The target is a bacterial protein containing a core-binding (CB) domain, and the sequence used here may be just one domain of it.

Target sequence: MAEIDSADVRNAESTRRWLSSRQDLWGASANNDTLIETLTRFCQFAGKSPDEMVDDCLRPGKAGETLTLRTRARRQYMDLIELFEGAVRSRPQGNIARSFLIHNGIAMNPGILP

The binder is a nanobody with the starting sequence: QVQLQESGGGLVQAGGSLRLSCAASGRTDSLNVMGWFRQAPGKEREFVAAVLLISGFTYYADSVKGRFTISRDNAKNTVFLQMNSLKPEDTAVYYCAGSDGYRRLDSEDDYDYWGKGTQVTVSS

Here is the predicted structure of the unmutated complex.
Amino acid sequence: MAEIDSADVRNAESTRRWLSSRQDLWGASANNDTLIETLTRFCQFAGKSPDEMVDDCLRPGKAGETLTLRTRARRQYMDLIELFEGAVRSRPQGNIARSFLIHNGIAMNPGILP
Amino acid sequence: QVQLQESGGGLVQAGGSLRLSCAASGRTDSLNVMGWFRQAPGKEREFVAAVLLISGFTYYADSVKGRFTISRDNAKNTVFLQMNSLKPEDTAVYYCAGSDGYRRLDSEDDYDYWGKGTQVTVSS
């Protein structure tokens, strides 16, 4: 049984993209330990690494140059985050999981993406 | 296109144990949740337990916590319900249920696939 730990989560390409994107938008602090810890809990809850979750939701377009959203997978992750919020009894932790997906190009509000 | 088949039901004395199994067959690749519901005579079907097949995370109704354990096999095609410390009020038809999604785990309306049920009778 593969265990997902915080070191693996911290080093994932999608995690680095998330944190870089947050810094570009909000000048986020250098201390990301709470974000990584929470994302790790969500990955363990999902049974998926950060990159696997992004890959579930995005596929290459024609010729592999653009990514297209897999709307069924996005809906499944929206529902899974709600279960996670209930399990940890924390809306802020669910919002961290949503932020991760949003900053990797998976809109949690369909009206934001074209 | 998923078929669910329960087994392991029967008659057992109060305080005893019983293990139910549910085998999933067909197009199981998209199956994400399996669980158990039960229905006693004259009552509405109620949630018992569920497991997230990919992660193994489990959920239980308050009435069975500490007495029942849901688990899955390595292939994630079979789930089990270990029922310990059985009481007469556990008497019911037990139904296996499966879902392609992660909606509310304790709501029967959110499960896509259902078995035919297996009778569990707990005598005093």

Numbering runs sequentially along each chain rather than following an antibody scheme. The site on the target combines helical residues Gln44, Phe45, Ala46, Gln76, Asp79, Leu80, Leu83 and Ala87 with loop residues Gly47 and Lys48. The nanobody's CDR2 loop faces the Phe45 side, and CDR3 lies along the helix bearing the target's Gln76 and Leu83.

Every structure and outcome here is a model's prediction, and none is a laboratory measurement. Mutations are always in the binder. Each mutant is built on and compared with the baseline, the best design so far.

## Mutant 1

With p.Ser55Ile, predicted binding is weaker. The binder's Ser55, in CDR2, hydrogen bonds to the backbone of target Phe45. Isoleucine has no hydroxyl to do this, and the nanobody adopts another pose, in which Ile55 rests against target Ala73, Gln76 and Tyr77 while its backbone hydrogen bonds to target Lys48 and Gln76. The branched side chain may not fit the original spot.

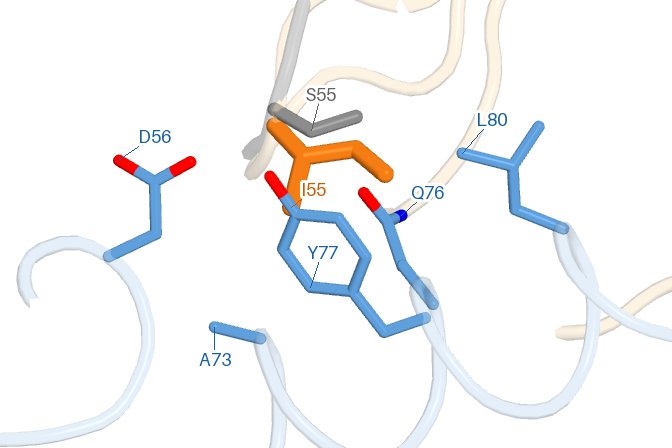
p.Ser55Ile near target Ala73, Gln76 and Tyr77, with the old binder laid onto the new pose, the old side chain gray, the new one orange and target residues blue. Dashes in these pictures mark polar contacts in a single prediction; the discussion ignores those that don't recur across predictions.

## Mutant 2

The pair p.Ser55His + p.Tyr59Gln is predicted to impair binding severely. In the baseline, Ser55 bonds to the target backbone and CDR2's Tyr59 only grazes target Phe45, Leu83 and Ala87. The mutant cannot be placed with confidence, so it has no reliable contacts to compare. Either the added bulk at 55 or the lost ring at 59 could be responsible.

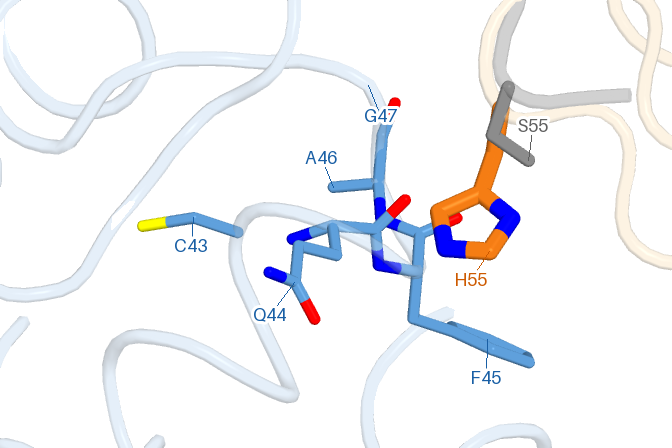
p.Ser55His laid onto the earlier pose, beside target residues Cys43 to Gly47.

## Mutant 3

For p.Ser55Lys + p.Asp100Phe, the predicted effect is strongly negative. The binder's Asp100, in CDR3, forms a salt bridge with target Arg72 and hydrogen bonds through its backbone to target Gln76. Phenylalanine removes that charge, while lysine puts a long cation in place of Ser55, near target Lys48. No dependable pose emerges, and the two effects cannot be separated.

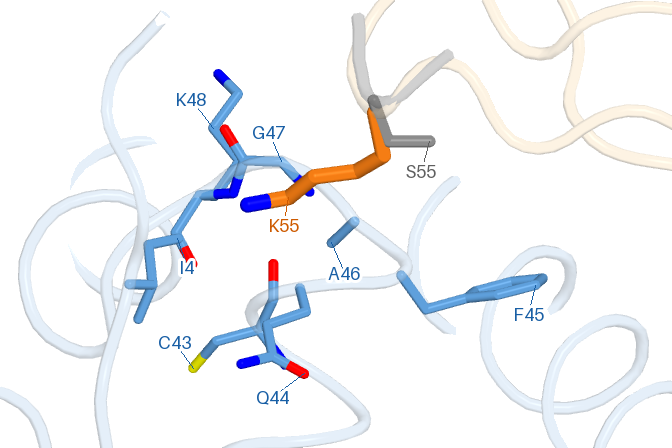
p.Ser55Lys laid onto the earlier pose, near target Ile4 and Cys43 to Lys48.

## Mutant 4

On its own, p.Tyr59Gln makes predicted binding much weaker. The pose becomes uncertain, so this mutation could suffice to explain mutant 2. Tyr59's faint contact with target Phe45, Leu83 and Ala87 does not account for so large a loss. Its ring may support neighboring binder residues or shelter the edge of this nonpolar patch.

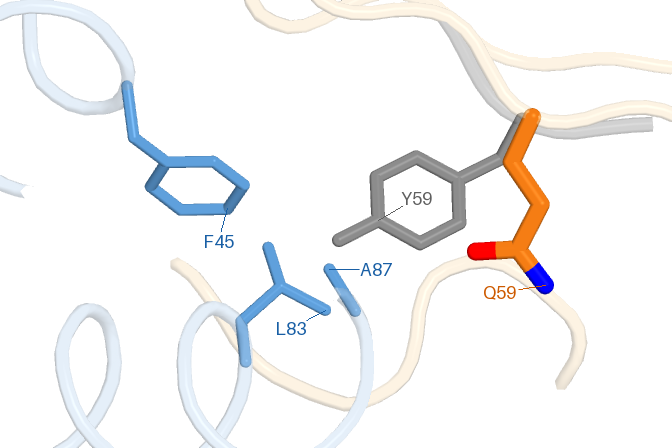
p.Tyr59Gln with target Phe45, Leu83 and Ala87.

## Mutant 5

Combining p.Ser55Arg + p.Tyr102Ile is predicted to impair binding greatly. The binder's Tyr102, in CDR3, lies across target Gln76, Asp79, Leu80 and Leu83, a mixed surface that suits a flat ring with a polar tip. Isoleucine probably covers less of it, and arginine is far larger than Ser55. With no trustworthy pose, neither can be singled out.

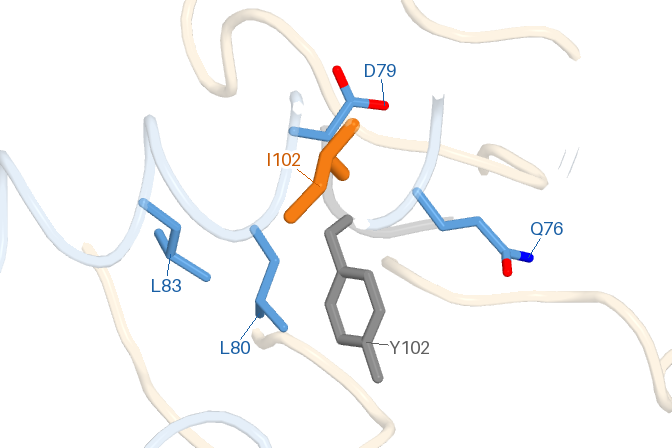
p.Tyr102Ile with target Gln76, Asp79, Leu80 and Leu83.

## Mutant 6

The predicted effect of p.Arg103Tyr is large and negative. CDR3's Arg103 only brushes target Asp79 and Leu83 in the baseline, yet replacing it leaves the placement unresolved. Those contacts explain little, though the arginine may provide a useful positive charge near the target's Asp79 or help shape its own loop.

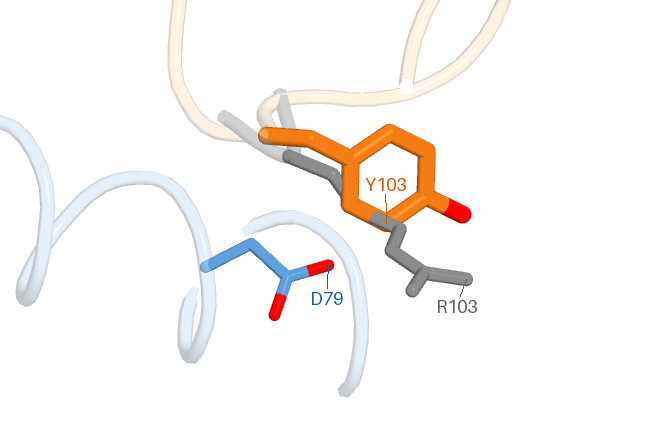
p.Arg103Tyr beside target Asp79.

## Mutant 7

Predicted binding is far weaker with p.Phe57Met + p.Arg103Tyr. The binder's Phe57, in CDR2, sits against target Phe45 and Ala87, and methionine trades its rigid ring for a flexible chain. The model finds no convincing pose. Since p.Arg103Tyr does this alone, the mutant says little about methionine except that it offers no rescue.

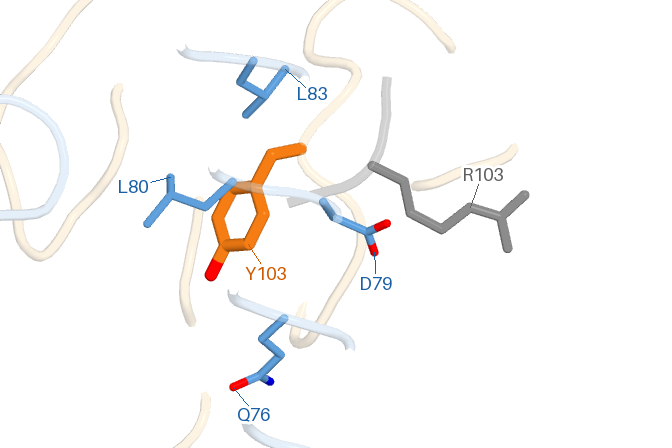
p.Arg103Tyr laid onto the earlier pose, with target Gln76, Asp79, Leu80 and Leu83.

## Mutant 8

The single mutation p.Phe57Arg is predicted to impair binding sharply. It replaces the ring covering target Phe45 and Ala87 with a charged group, and the complex no longer has a reliable arrangement. This nonpolar patch likely offers little to repay the cost of pulling a charge out of water.

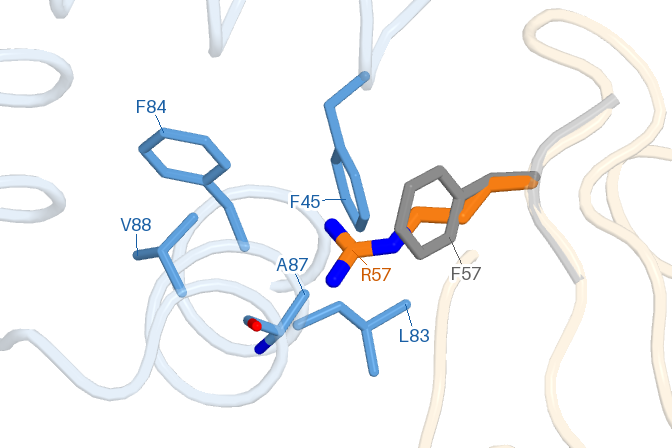
p.Phe57Arg laid onto the earlier pose, with target Phe45, Leu83, Phe84, Ala87 and Val88.

## Mutant 9

With p.Ser55Phe + p.Tyr102Thr, predicted binding is much weaker. A bulky ring replaces the serine bonded to target Phe45, while a short side chain replaces the tyrosine spanning the target's Gln76 to Leu83 surface. The pose is uncertain. Crowding at 55 and lost coverage at 102 are both plausible causes.

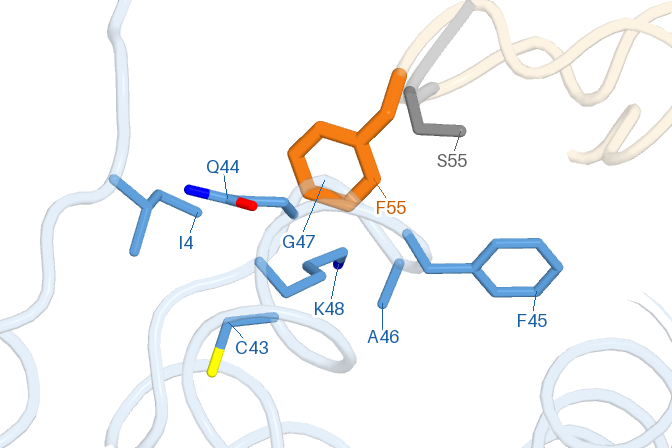
p.Ser55Phe laid onto the earlier pose, near target Ile4 and Cys43 to Lys48.

## Mutant 10

The double mutation p.Asp100Gly + p.Leu105Val has a strongly negative predicted effect. Glycine cannot keep Asp100's salt bridge to target Arg72 and may loosen CDR3. In the same loop, Leu105 leans on target Leu83, which the shorter valine may struggle to reach. No credible pose remains to show which matters more.

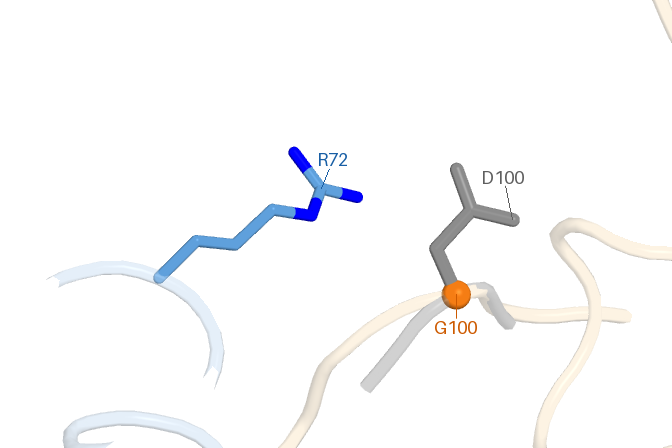
p.Asp100Gly laid onto the earlier pose, with target Arg72.

## Mutant 11

The pair p.Asp100Glu + p.Gly101Asn is predicted to improve binding. The binder's Glu100 retains the negative charge and the hydrogen bond from its backbone to target Gln76, but shows no salt bridge to target Arg72. Asn101, like the glycine before it, merely skims the target's Gln76. The contacts do not explain the gain, though replacing glycine might steady CDR3. Both mutations enter the baseline, with the credit unassigned.

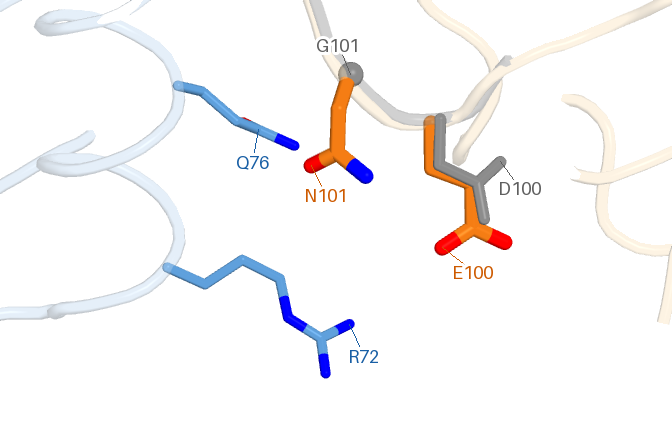
p.Asp100Glu + p.Gly101Asn with target Arg72 and Gln76.

## Mutant 12

Predicted binding is stronger with p.Ile54Gln. In CDR2, Ile54 rests on the target's Gly47 and Lys48, whereas Gln54 keeps only the Lys48 contact. The binder's Ser55 also loses contact with target Ala46. The gain therefore does not come from added packing, and a polar amide may simply suit this loop and its lysine better than a hydrocarbon. Gln54 is carried forward.

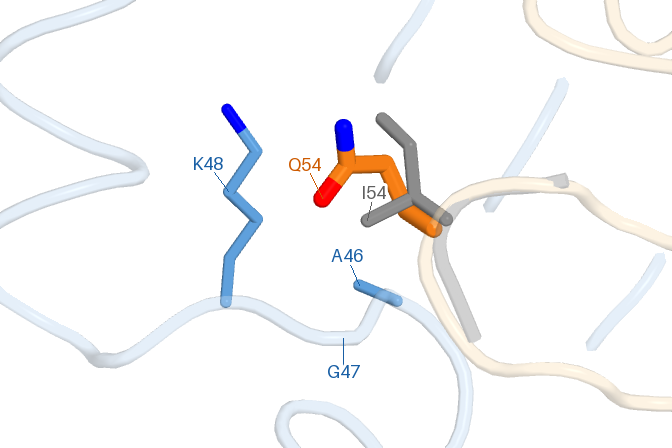
p.Ile54Gln with target Ala46, Gly47 and Lys48.

## Mutant 13

Together, p.Phe57Val + p.Leu105Val are predicted to impair binding heavily. In this baseline, Phe57 lies against target Phe45 and Leu105 against target Leu83. Both replacements stay hydrophobic but are smaller, and the pose becomes unreliable. Reach may matter as well as nonpolar character, although neither mutation is tested alone.

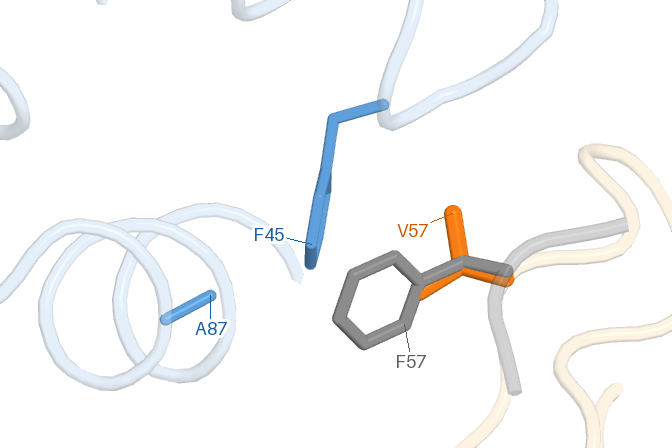
p.Phe57Val with target Phe45 and Ala87.

## Mutant 14

For p.Tyr102Trp + p.Arg103Lys, predicted binding is far weaker. The binder's Arg103 now forms a salt bridge with target Asp79, while lying close to the like-charged target Arg75. Lysine preserves the charge and tryptophan the aromatic character of Tyr102, yet the model cannot settle on a placement. The target helix may demand particular shapes at one or both positions.

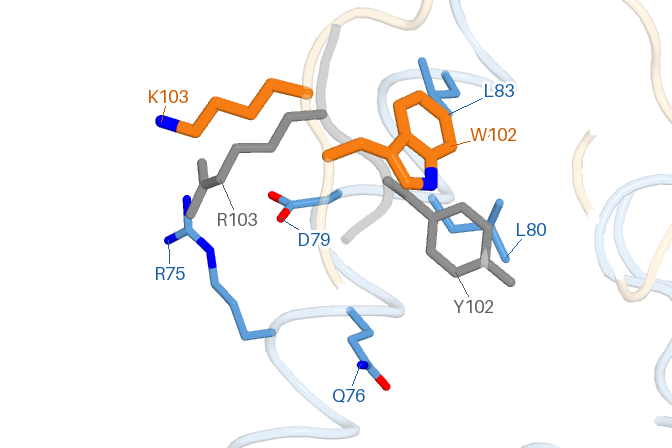
p.Tyr102Trp + p.Arg103Lys laid onto the earlier pose, with target Arg75, Gln76, Asp79, Leu80 and Leu83.

## Mutant 15

The predicted effect of p.Ser55Ile + p.Leu105Phe is strongly negative. Phe105 contacts target Leu83 as the leucine does, but the pose changes. As in mutant 1, Ile55 leaves target Phe45 for target Ala73, Gln76 and Tyr77, with its backbone bonded to target Lys48 and Gln76. The repeat suggests that isoleucine drives the shift, while the phenylalanine's share of the loss is unclear.

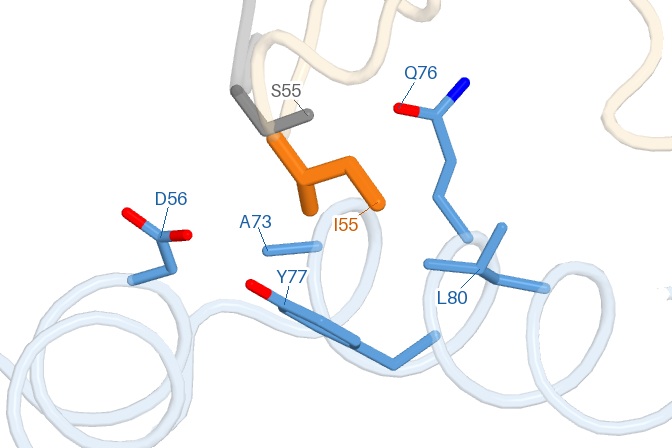
p.Ser55Ile near target Ala73, Gln76 and Tyr77, with the old binder laid onto the new pose.

## Mutant 16

Introducing p.Leu52Met + p.Arg103Ser makes predicted binding much weaker. CDR2's Leu52 nestles against target Phe45, and methionine is similarly nonpolar but more flexible. Serine cannot maintain Arg103's salt bridge with target Asp79. The resulting placement is doubtful, which fits the other replacements of Arg103, though methionine may contribute.

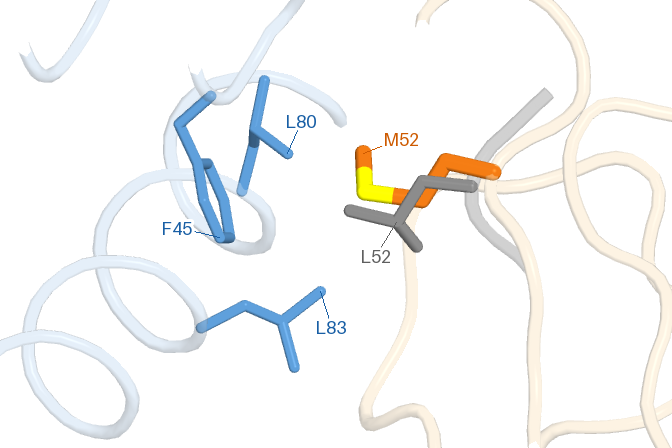
p.Leu52Met with target Phe45, Leu80 and Leu83.

## Mutant 17

The combination p.Asn32Lys + p.Phe57Tyr is predicted to improve binding. In CDR1, Lys32 barely reaches target Gln76, just like Asn32. Tyr57 keeps an aromatic ring on target Phe45 and restores contact with target Ala87.

Nearby, the binder's Gln54 now rests on target Gly47 and hydrogen bonds to its backbone, and Ser55 regains target Ala46, while Glu100 loses a salt bridge to target Arg72 that is present in the baseline. A closer fit of CDR2 could explain the gain, but neither mutation is isolated. Both join the baseline.

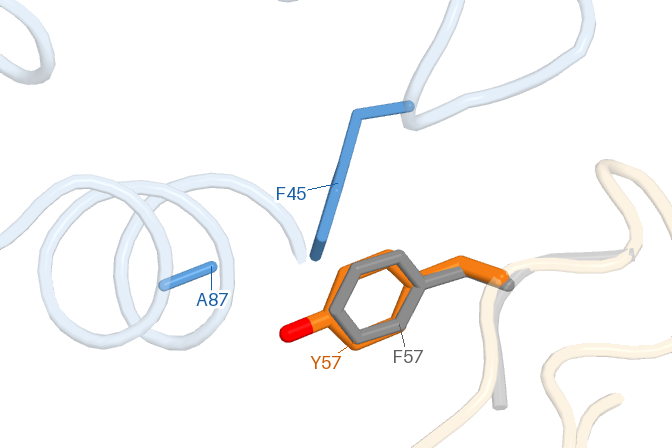
p.Phe57Tyr with target Phe45 and Ala87.

## Mutant 18

With p.Tyr57Phe + p.Tyr102Lys, the predicted effect is large and negative. The first mutation removes the hydroxyl from the ring on target Phe45 and Ala87, and the second puts a flexible cation where a ring covers target Leu80 and Leu83. The model has no firm placement. Earlier baselines accommodate Phe57, so Lys102 is the likelier cause.

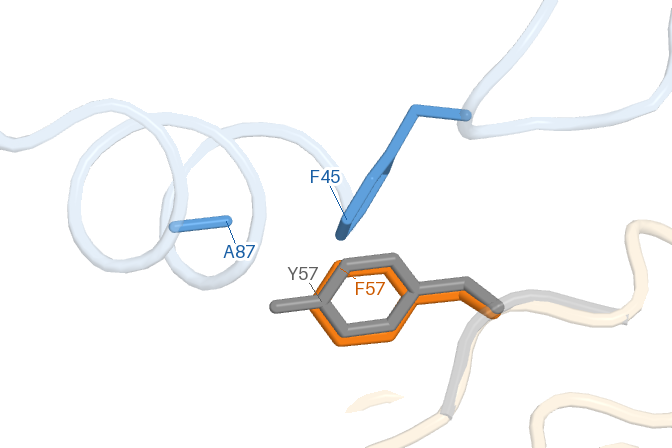
p.Tyr57Phe laid onto the earlier pose, with target Phe45 and Ala87.

## Mutant 19

Predicted binding is essentially unchanged by p.Ser55Gly. Ser55's hydrogen bond to target Phe45 and its packing against target Phe45 and Ala46 give way to light contact with the target's Gln44 to Gly47. Meanwhile, the binder's Leu52 gains contact with target Leu83. The hydrogen bond appears dispensable here, suggesting that small size matters more at 55. The baseline keeps serine.

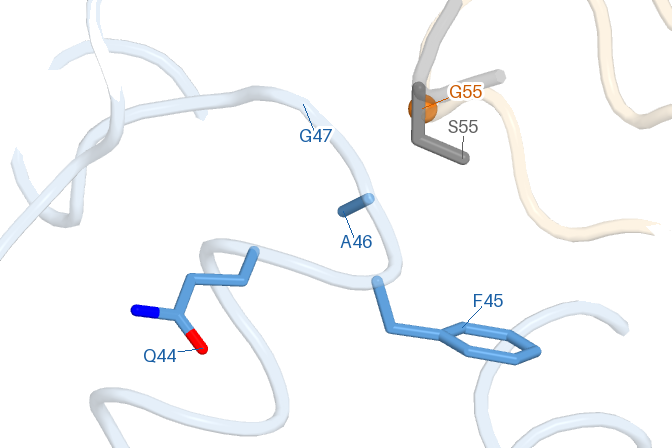
p.Ser55Gly with target Gln44, Phe45, Ala46 and Gly47.

## What the predictions favor

The best design is mutant 17, carrying p.Asn32Lys + p.Ile54Gln + p.Phe57Tyr + p.Asp100Glu + p.Gly101Asn. Its predicted binding is much stronger than that of the starting nanobody, and its interface is modelled with confidence.

Final sequence: QVQLQESGGGLVQAGGSLRLSCAASGRTDSLKVMGWFRQAPGKEREFVAAVLLQSGYTYYADSVKGRFTISRDNAKNTVFLQMNSLKPEDTAVYYCAGSENYRRLDSEDDYDYWGKGTQVTVSS

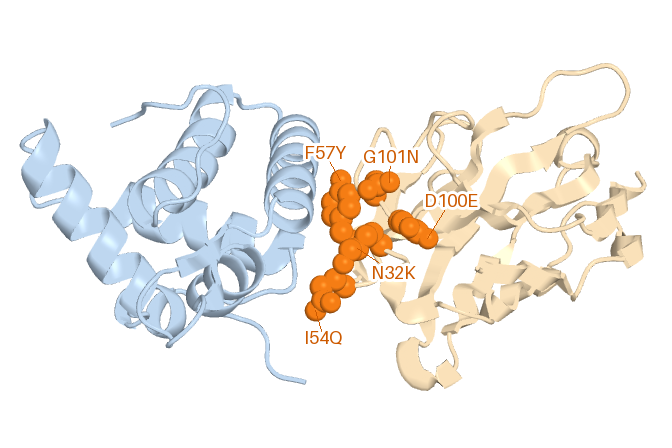
The whole final complex, with the target pale blue, the binder pale orange and side chains that differ from the start as orange spheres.

The predictions favor a binder that covers the target's nonpolar surface around Phe45 and Leu83. In CDR2, that means Leu52 against target Phe45 and an aromatic ring at 57, tyrosine in the best design, over target Phe45 and Ala87. Beside the target's Gly47 and Lys48, polar glutamine is preferred to isoleucine at binder position 54, and position 55 does best with a small residue, serine or glycine.

In CDR3, the favored arrangement has Tyr102 across the target's Gln76, Asp79, Leu80 and Leu83, with Leu105 also on target Leu83. Every replacement at these two binder positions fares badly, though always alongside another mutation. All the baselines have an acidic residue at 100 whose backbone bonds to target Gln76, but a salt bridge to target Arg72 does not track with improvement. The binder's Lys32 and Asn101 arrive in favorable pairs, and their separate value is unknown.

The predictions argue against bulk at binder position 55, arginine at 57, and shrinking the side chains that cover the nonpolar patch. They also caution against replacing the binder's Tyr59 or Arg103: both look peripheral in the starting model, yet a single mutation at either makes predicted binding much weaker.